# Mutating a nanobody against the copper-binding protein CopC

The target is the methionine-rich copper-binding protein CopC from Sphingomonadaceae.

Target sequence: MRSLISALATTTLIVAAPALAHPKLLASTPAANATVKPLAKVELSFSEALVARLSTAQLVMTGMPGMADHPAMPMQGRVAIGPDGKSLVVTFARPLAAGSYRLSYQVVSADTHKVEGAIEFKVR

Starting nanobody, numbered sequentially rather than by an antibody scheme: QVQLQESGGGLVQAGGSLRLSCAASGSISSNNFWTWYRQAPGKQREWVATMMPDGSTKYASSVEGRFTLSRDNAKNTVYLQMNSLKPEDTAVYYCNLLMDFRFYWGQGTQVTVSS

Co-folded model of the target and the binder:
Amino acid sequence: MRSLISALATTTLIVAAPALAHPKLLASTPAANATVKPLAKVELSFSEALVARLSTAQLVMTGMPGMADHPAMPMQGRVAIGPDGKSLVVTFARPLAAGSYRLSYQVVSADTHKVEGAIEFKVR
Amino acid sequence: QVQLQESGGGLVQAGGSLRLSCAASGSISSNNFWTWYRQAPGKQREWVATMMPDGSTKYASSVEGRFTLSRDNAKNTVYLQMNSLKPEDTAVYYCNLLMDFRFYWGQGTQVTVSS
């Protein structure tokens, strides 16, 4: 008496969670619109892993206290990806002077989706 | 340590000219911004002109066409040529250097334009 073992075909239903198609800014240090003491680092945390060579940021000083009309002053920082692979870290050679600032960024996720954005903050 | 010294202020009649100078002592890095600000009595300090690190210049609308910013890198000095002066140009003029993420200020020079 030989028993034929019927193979049960197990159909694995993979429930795909909605994929985030674009990296999303989750947090920043300093927080957007914050007023902070002098700092030498800005950190932006994203929802997805970033590609370092394709991700950029630019810092501009947009104003000083008590000024009615002021040109934008681009200030160069060093851009890197943080240890978690999901943060954009911008460092400066010295703490930022008192003023108003805008950090603009363009980040590319590992799946090649691109996002642009900016945060604003003040240094006192 | 950098120190700034303004000079060239004074009394002039409307329509006249003055040339302000700002000389820096000490070492100047190449990535710097030279800015003139002015403050009239009872008013907020206002921006006048900026020389960008690449040597290009920007002017406030109230002075554009009348004022010219220039520099002499060998002397670590910037100049503000002020032509066609008006009574509303009367103020203390301050030189500012933004370098290495720090501001350096002069003590100011008085410009008085009489009608």
């Amino acid at each position: 008496m030989r028993s034929l073992i019927s193979a049960l075909a197990t159909t694995t239903l993979i429930v795909a969670a909605p994929a985030l198609a674009h990296p999303k800014l989750l947090a920043s240090t300093p927080a957007a619109n914050a007023t902070v003491k002098p700092l030498a680092k800005v950190e932006l945390s994203f929802s997805e892993a970033l590609v370092a060579r394709l991700s950029t940021a630019q810092l501009v000083m947009t104003g000083m206290p008590g000024m009615a009309d002021h040109p934008a002053m681009p200030m160069q920082g060093r851009v890197a990806i943080g240890p978690d692979g999901k943060s954009l870290v911008v460092t400066f050679a010295r703490p930022l002077a008192a003023g108003s600032y805008r950090l603009s960024y363009q980040v590319v996720s590992a799946d090649t989706h691109k996002v642009e954005g900016a945060i604003e903050f003040k240094v006192r | 340590q950098v120190q700034l010294q303004e000079s060239g202020g004074g009394l002039v009649q409307a329509g006249g000219s003055l040339r302000l100078s700002c000389a820096a002592s000490g070492s100047i890095s190449s990535n710097n911004f030279w800015t003139w600000y002015r403050q009239a009595p009872g008013k907020q300090r206002e921006w006048v002109a900026t020389m960008m690190p690449d040597g290009s210049t920007k002017y406030a609308s109230s002075v554009e066409g009348r004022f010219t910013l220039s520099r002499d890198n060998a002397k670590n000095t910037v100049y503000l040529q002020m032509n066609s002066l008006k009574p509303e140009d009367t103020a203390v003029y301050y030189c500012n250097l933004l370098m290495d993420f720090r501001f350096y200020w002069g003590q100011g020079t008085q410009v008085t334009v009489s009608s």

Every structure and outcome here is a computed prediction, and none has been measured in an experiment.

## CDR3 along the target surface

Round 1 makes R102Q in the nanobody's CDR3, where the arginine lies close to the target's R94. The mutation is predicted to stabilize the complex and enters the working design. Q102 rests against R94 and hydrogen bonds to the backbone of target P95, although the nanobody's F101 loses contact with R94. Replacing a repulsion between positive charges with a hydrogen bond probably explains the gain.

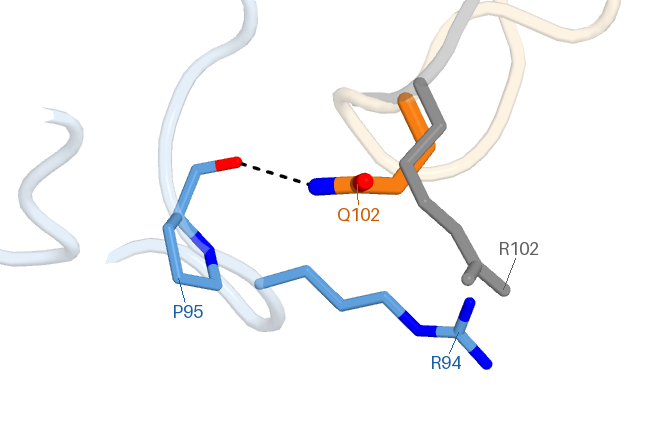
R102Q beside target R94 and P95, with the old side chain in gray, the new one in orange and target residues in blue. These views use one predicted model apiece and draw its polar contacts as dashes; some don't hold up in repeat predictions, and the text doesn't count them.

Round 2 tests F103M, at a phenylalanine lying against target M61, M64 and A97. The complex is predicted to become more stable, and the mutation is kept. M103 touches the same residues, so the contacts alone do not explain the gain. A flexible side chain may fit among the target's methionines more easily than a rigid ring.

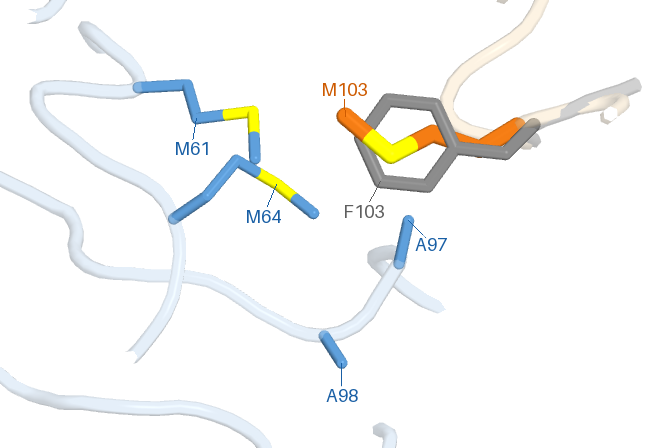
F103M with target M61, M64, A97 and A98.

## CDR2 and the neighboring loops

Round 3 introduces K58Y in CDR2, where the lysine only grazes target P71. This is predicted to destabilize the complex strongly and is dropped. Y58 remains just as peripheral, while the nanobody's M52 gains contact with P71 and its T50 loses target M73. These small shifts do not readily account for so large a loss.

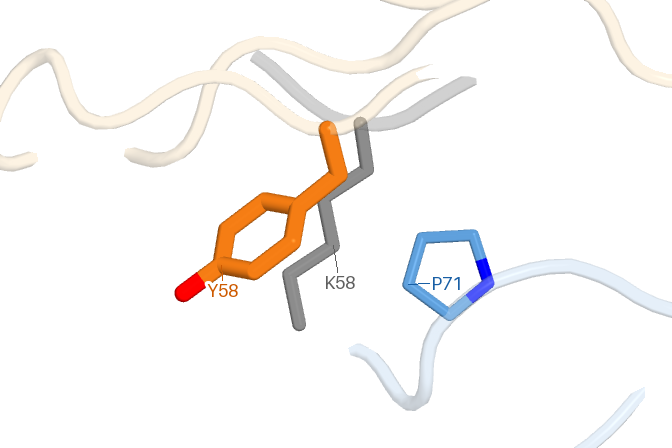
K58Y near target P71.

In round 4, M52L replaces a CDR2 methionine that brushes target A72 and P74. A less stable complex is predicted, so M52 stays. Leucine finds no lasting partner on the target, and the nanobody's T50 again loses M73. The shorter, branched side chain may lack the necessary reach.

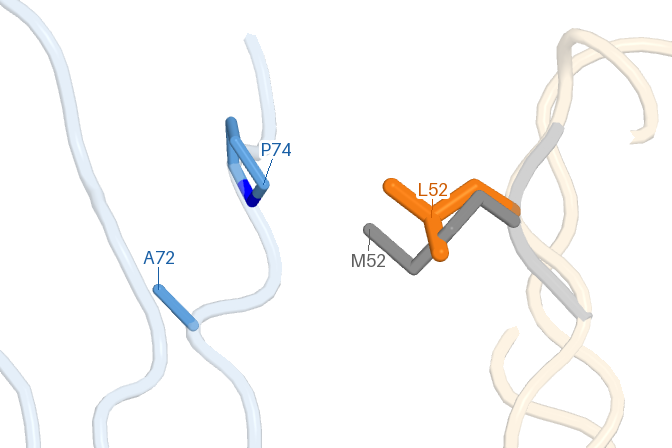
M52L near target A72 and P74.

Round 5 makes D100W in CDR3, where the aspartate has only slight contact with target R94. The mutation is predicted to destabilize the complex severely and is discarded. The variant cannot be placed reliably on the target. Aspartate may offer a useful opposite charge near R94, or tryptophan may be too bulky for the loop.

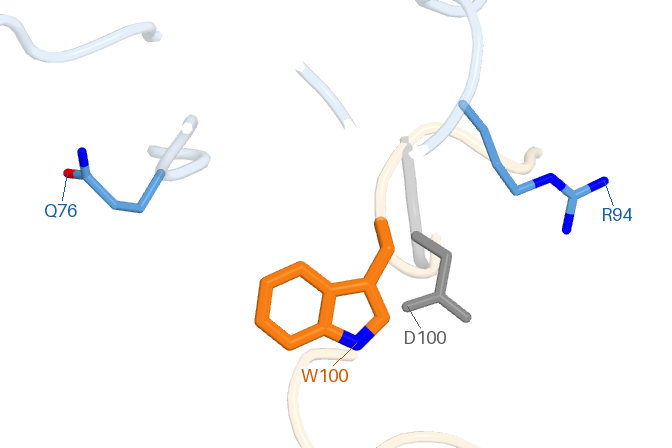
D100W, with the variant overlaid on the earlier design's pose, near target Q76 and R94.

Round 6 combines F33I/Q102D. In CDR1, F33 lies against target M73 and P74, while Q102 contacts target R94 and the P95 backbone. The pair is predicted to destabilize the complex greatly, and neither mutation is kept. No dependable binding arrangement emerges. An aspartate near R94 looks attractive on paper, but its effect cannot be separated from the loss of the ring at 33.

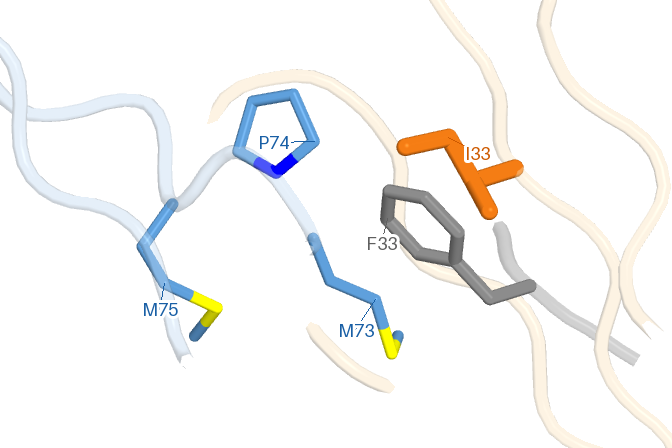
F33I with target M73, P74 and M75.

Round 7 pairs T50V/M52Y in CDR2. T50 touches target P71 and M73, and M52 skims A72 and P74. Together the mutations are predicted to stabilize the complex, and both join the working design. V50 keeps only the P71 contact, and Y52 hydrogen bonds to the A72 backbone. Elsewhere in the nanobody, T35 meets M73 and Q44 hydrogen bonds to the backbone of target G66. Nonpolar valine suits a proline surface and tyrosine offers a far-reaching hydroxyl, but neither can be credited alone.

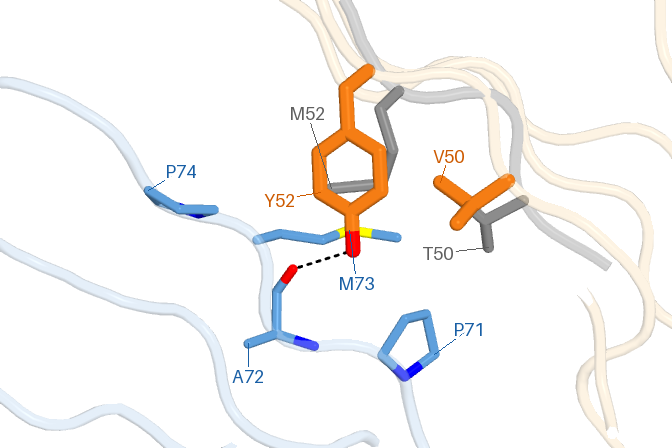
T50V/M52Y with target P71, A72, M73 and P74.

## CDR1 and CDR3 around M73 and M75

Round 8 tests F33L/L98S. F33 covers target M73 and P74, and L98 in CDR3 sits against M73 and M75. A sharp destabilization is predicted, so the pair is set aside. The variant's position on the target is uncertain. Both mutations reduce the nonpolar surface facing the methionines, and either could be responsible.

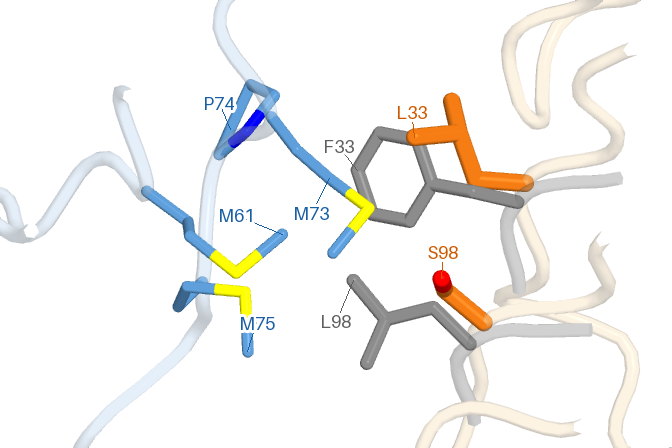
F33L/L98S with target M61, M73, P74 and M75.

Round 9 makes F33L/F101E. Alongside the contacts of F33 with target M73 and P74, F101 nestles among target M75, F92, A93 and L96, and its backbone hydrogen bonds to that of A97. The complex is predicted to be far less stable, and both phenylalanines stay. L33 retains only M73, and E101 only F92 and L96. The nanobody's N31 and M103 gain contacts, but its T35, Y37 and Q44 lose some. A charge in a nonpolar pocket is probably costly, though L33 may contribute too.

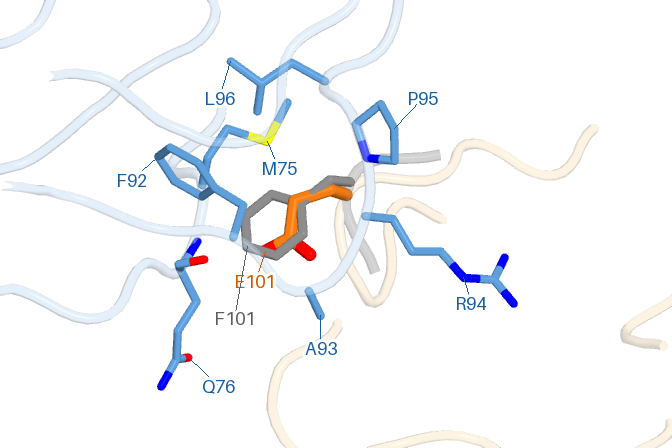
F101E with target M75, Q76 and the stretch from F92 to L96.

Round 10 tries F101Y alone, in the same pocket of target M75, F92, A93 and L96. Predicted stability is essentially unchanged, and the working design keeps F101. Tyrosine preserves the original contacts, touches target R94 and hydrogen bonds to the Q76 backbone. That bond may merely repay the cost of taking the hydroxyl out of water.

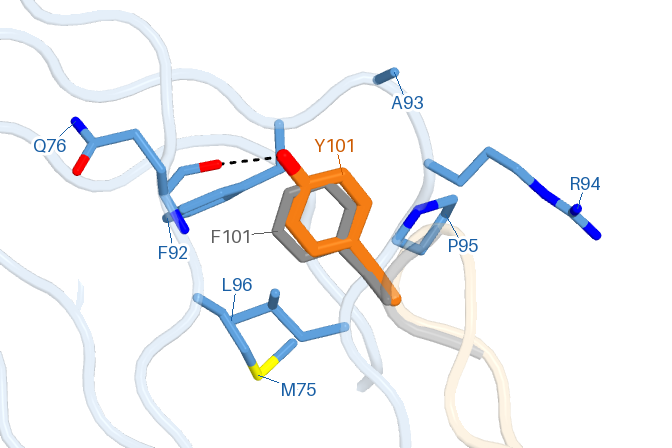
F101Y with target M75, Q76 and F92 through L96.

## CDR3 and its neighbors around F92 to A97

In round 11, Q102L replaces the glutamine that contacts target R94 and the P95 backbone. It is predicted to destabilize the complex and is not adopted. Leucine still touches R94 but has no side-chain donor for P95. The nanobody's F101 also loses its backbone bond to target A97, and its L98 loses M73. The glutamine's hydrogen bond may help position the whole loop.

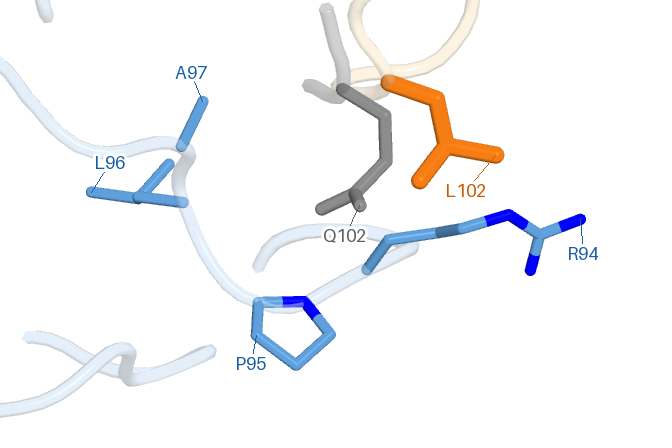
Q102L with target R94, P95, L96 and A97.

Round 12 makes F101N at the ring bordered by target M75, F92, A93 and L96. A large loss of stability is predicted, so F101 remains. Asparagine reaches only M75 and L96, and the backbone bond to target A97 disappears. The nanobody's N31 gains a hydrogen bond to target Q76, which apparently cannot compensate for an underfilled pocket.

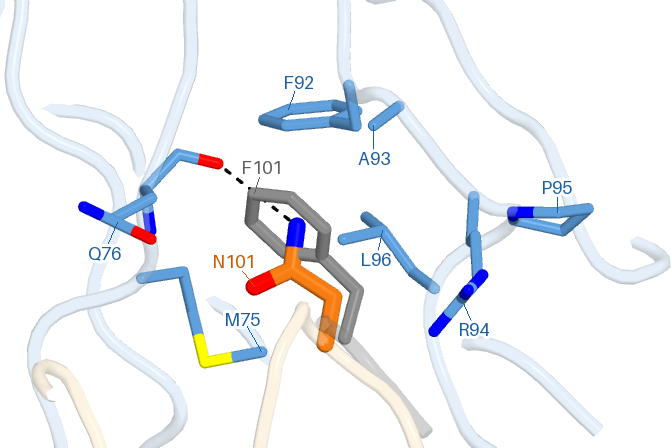
F101N with target M75, Q76 and F92 through L96.

Round 13 combines V50I/L98M, where V50 touches target P71 and L98 touches M73 and M75. The pair is predicted to leave stability about the same and is not carried forward. M98 keeps the leucine's partners. The nanobody's I50 and M103 now reach M73, while its T35 no longer does. These similar nonpolar side chains seem to be tolerated, although opposing effects could cancel.

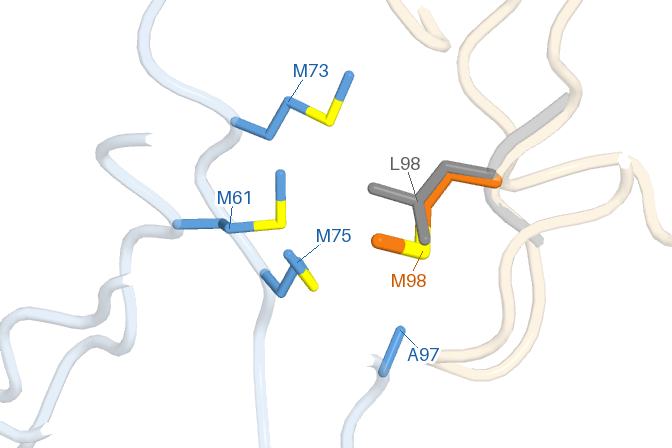
L98M with target M61, M73, M75 and A97.

Round 14 tests Y104T, at a CDR3 tyrosine that only brushes target R94. No appreciable change in stability is predicted, and Y104 stays. Threonine makes no persistent target contact, which suggests that this side chain contributes little to the interface.

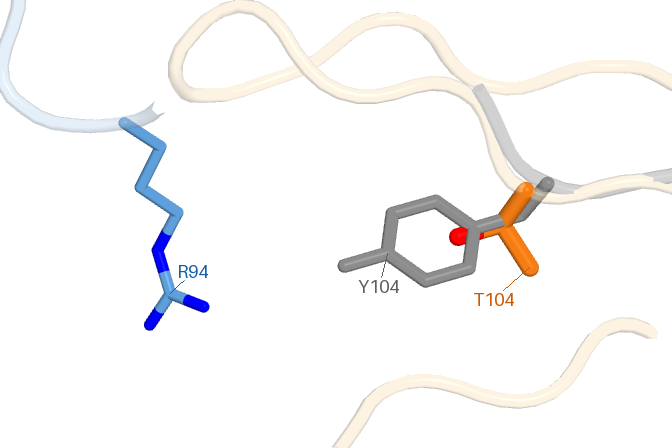
Y104T near target R94.

Round 15 introduces Q102K, again at the glutamine beside target R94 and P95. The complex is predicted to lose stability, so Q102 is retained. Lysine lies against R94 without the hydrogen bond to P95, and the nanobody's L98 loses target M73. It probably restores the repulsion that the original arginine brought.

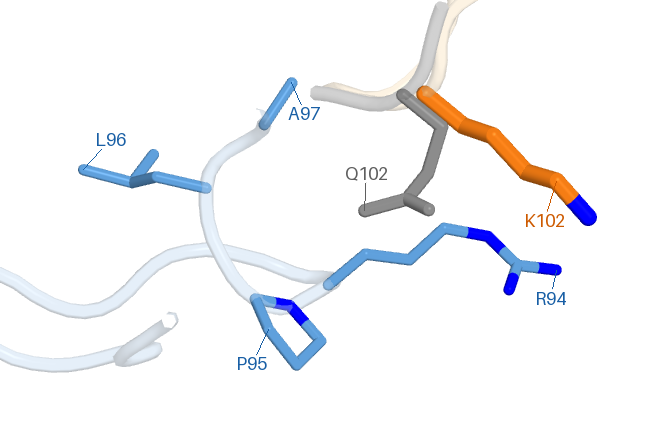
Q102K with target R94, P95, L96 and A97.

## The methionine strand and the F92 pocket

Round 16 pairs F33Y/L98I. F33 contacts target M73 and P74, and L98 contacts M73 and M75. The combination is predicted to destabilize the complex heavily and is rejected. Y33 keeps M73 and trades its packing against P74 for a hydrogen bond to that residue's backbone. I98 shifts from M73 to target M61, and the nanobody's Q44 loses its bond to G66. The fit around M73 may be sensitive to shape, but the two effects cannot be separated.

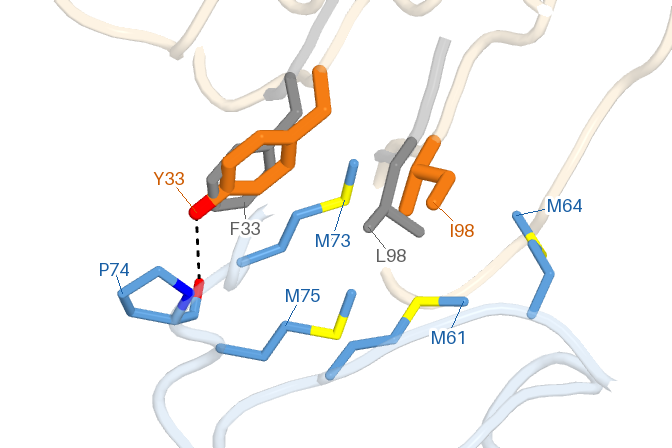
F33Y/L98I with target M61, M64, M73, P74 and M75.

In round 17, F101W enlarges the ring that sits among target M75, F92, A93 and L96. This is predicted to make the complex much less stable and is dropped. Tryptophan keeps the original contacts and hydrogen bonds to the backbone of target Q76. The nanobody's L98 gains M61, while its Q102 loses R94. These contacts do little to explain the loss, but since tyrosine is tolerated, the larger ring may crowd the pocket.

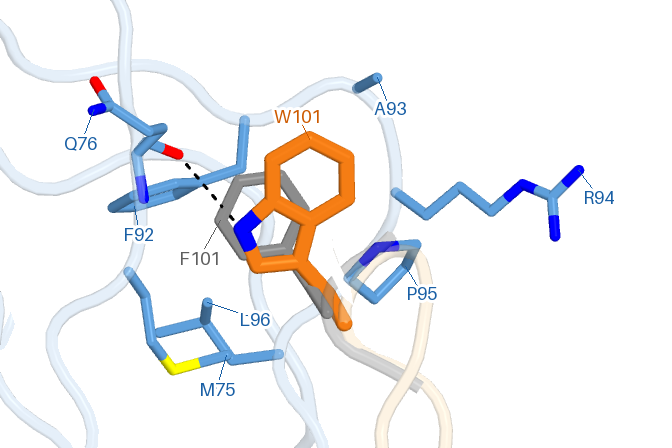
F101W with target M75, Q76 and F92 through L96.

Round 18 makes F101D, at the phenylalanine that fills this pocket and bonds through its backbone to target A97. Strong destabilization is predicted, and the working design is left as it is. Aspartate touches target M75, Q76 and F92 and hydrogen bonds to the Q76 backbone, but loses A93, L96 and A97. The nanobody's T35 and Q44 also lose their contacts. A short, charged side chain probably fills the space poorly and is costly to bury.

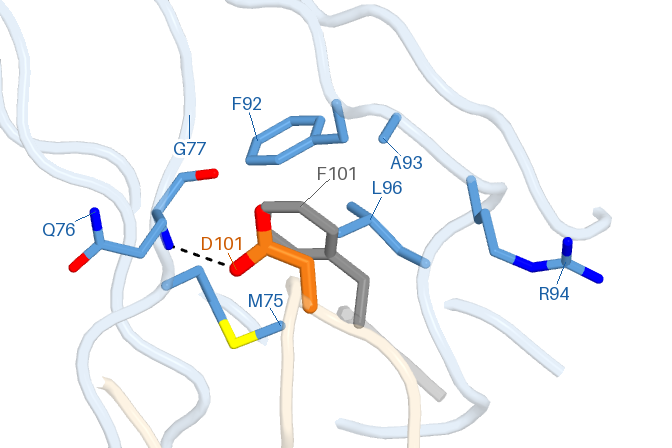
F101D with target M75, Q76, G77, F92, A93, R94 and L96.

Round 19 tests L98R, at the leucine against target M73 and M75. The mutation is predicted to destabilize the complex drastically and is discarded. No trustworthy placement on the target emerges. A long, charged side chain likely has no place against these nonpolar methionines.

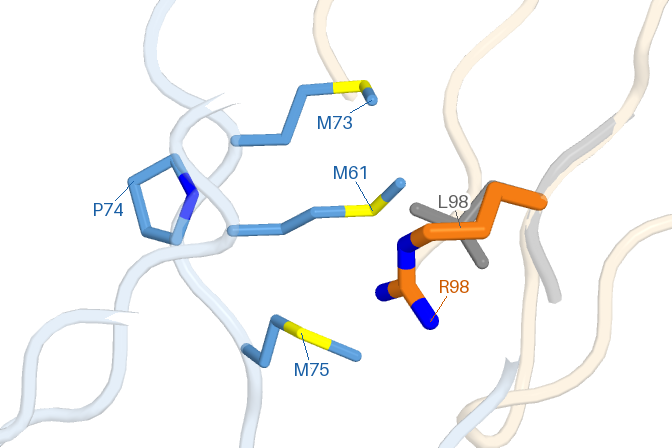
L98R with target M61, M73, P74 and M75.

## What CopC wants from a binder

The best design is the working design from round 7, which carries T50V/M52Y/R102Q/F103M. Its interface is modelled with confidence, and its complex is predicted to be far more stable than the starting one.

Final nanobody: QVQLQESGGGLVQAGGSLRLSCAASGSISSNNFWTWYRQAPGKQREWVAVMYPDGSTKYASSVEGRFTLSRDNAKNTVYLQMNSLKPEDTAVYYCNLLMDFQMYWGQGTQVTVSS

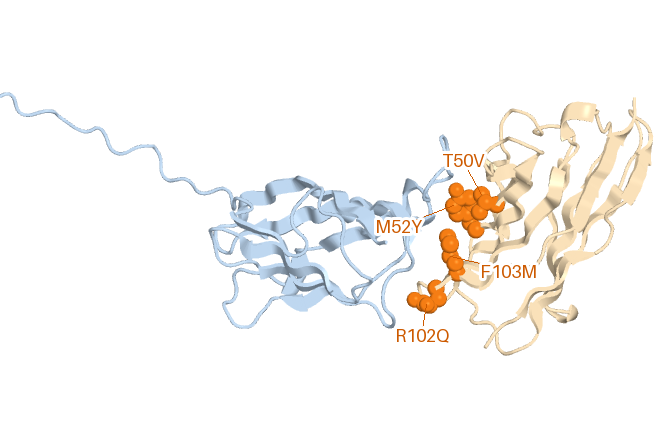
The final complex, with the target in pale blue, the nanobody in pale orange and side chains that differ from the start as orange spheres.

The predictions favor well-fitted nonpolar side chains against the target's methionines. Nanobody position 101 does best with phenylalanine or tyrosine in the pocket of M75, F92, A93 and L96. Position 98 suits leucine, and possibly methionine, against M73 and M75, while 103 prefers methionine to phenylalanine against M61 and M64. F33 is worth keeping over M73 and P74, although it is only ever changed alongside another residue.

At the edges, the predictions favor neutral side chains that hydrogen bond to the target's backbone: Q102 to P95, and Y52 to A72 in combination with V50 against P71. The framework residues Y37, Q44, R45, W47 and W105 cover the target loop from M64 to P71, but their preferences are untested.

The changes to avoid are a positive charge or leucine at 102, arginine at 98, and a small polar, acidic or oversized side chain at 101. Even peripheral positions need care, since K58Y and D100W are both predicted to be very costly.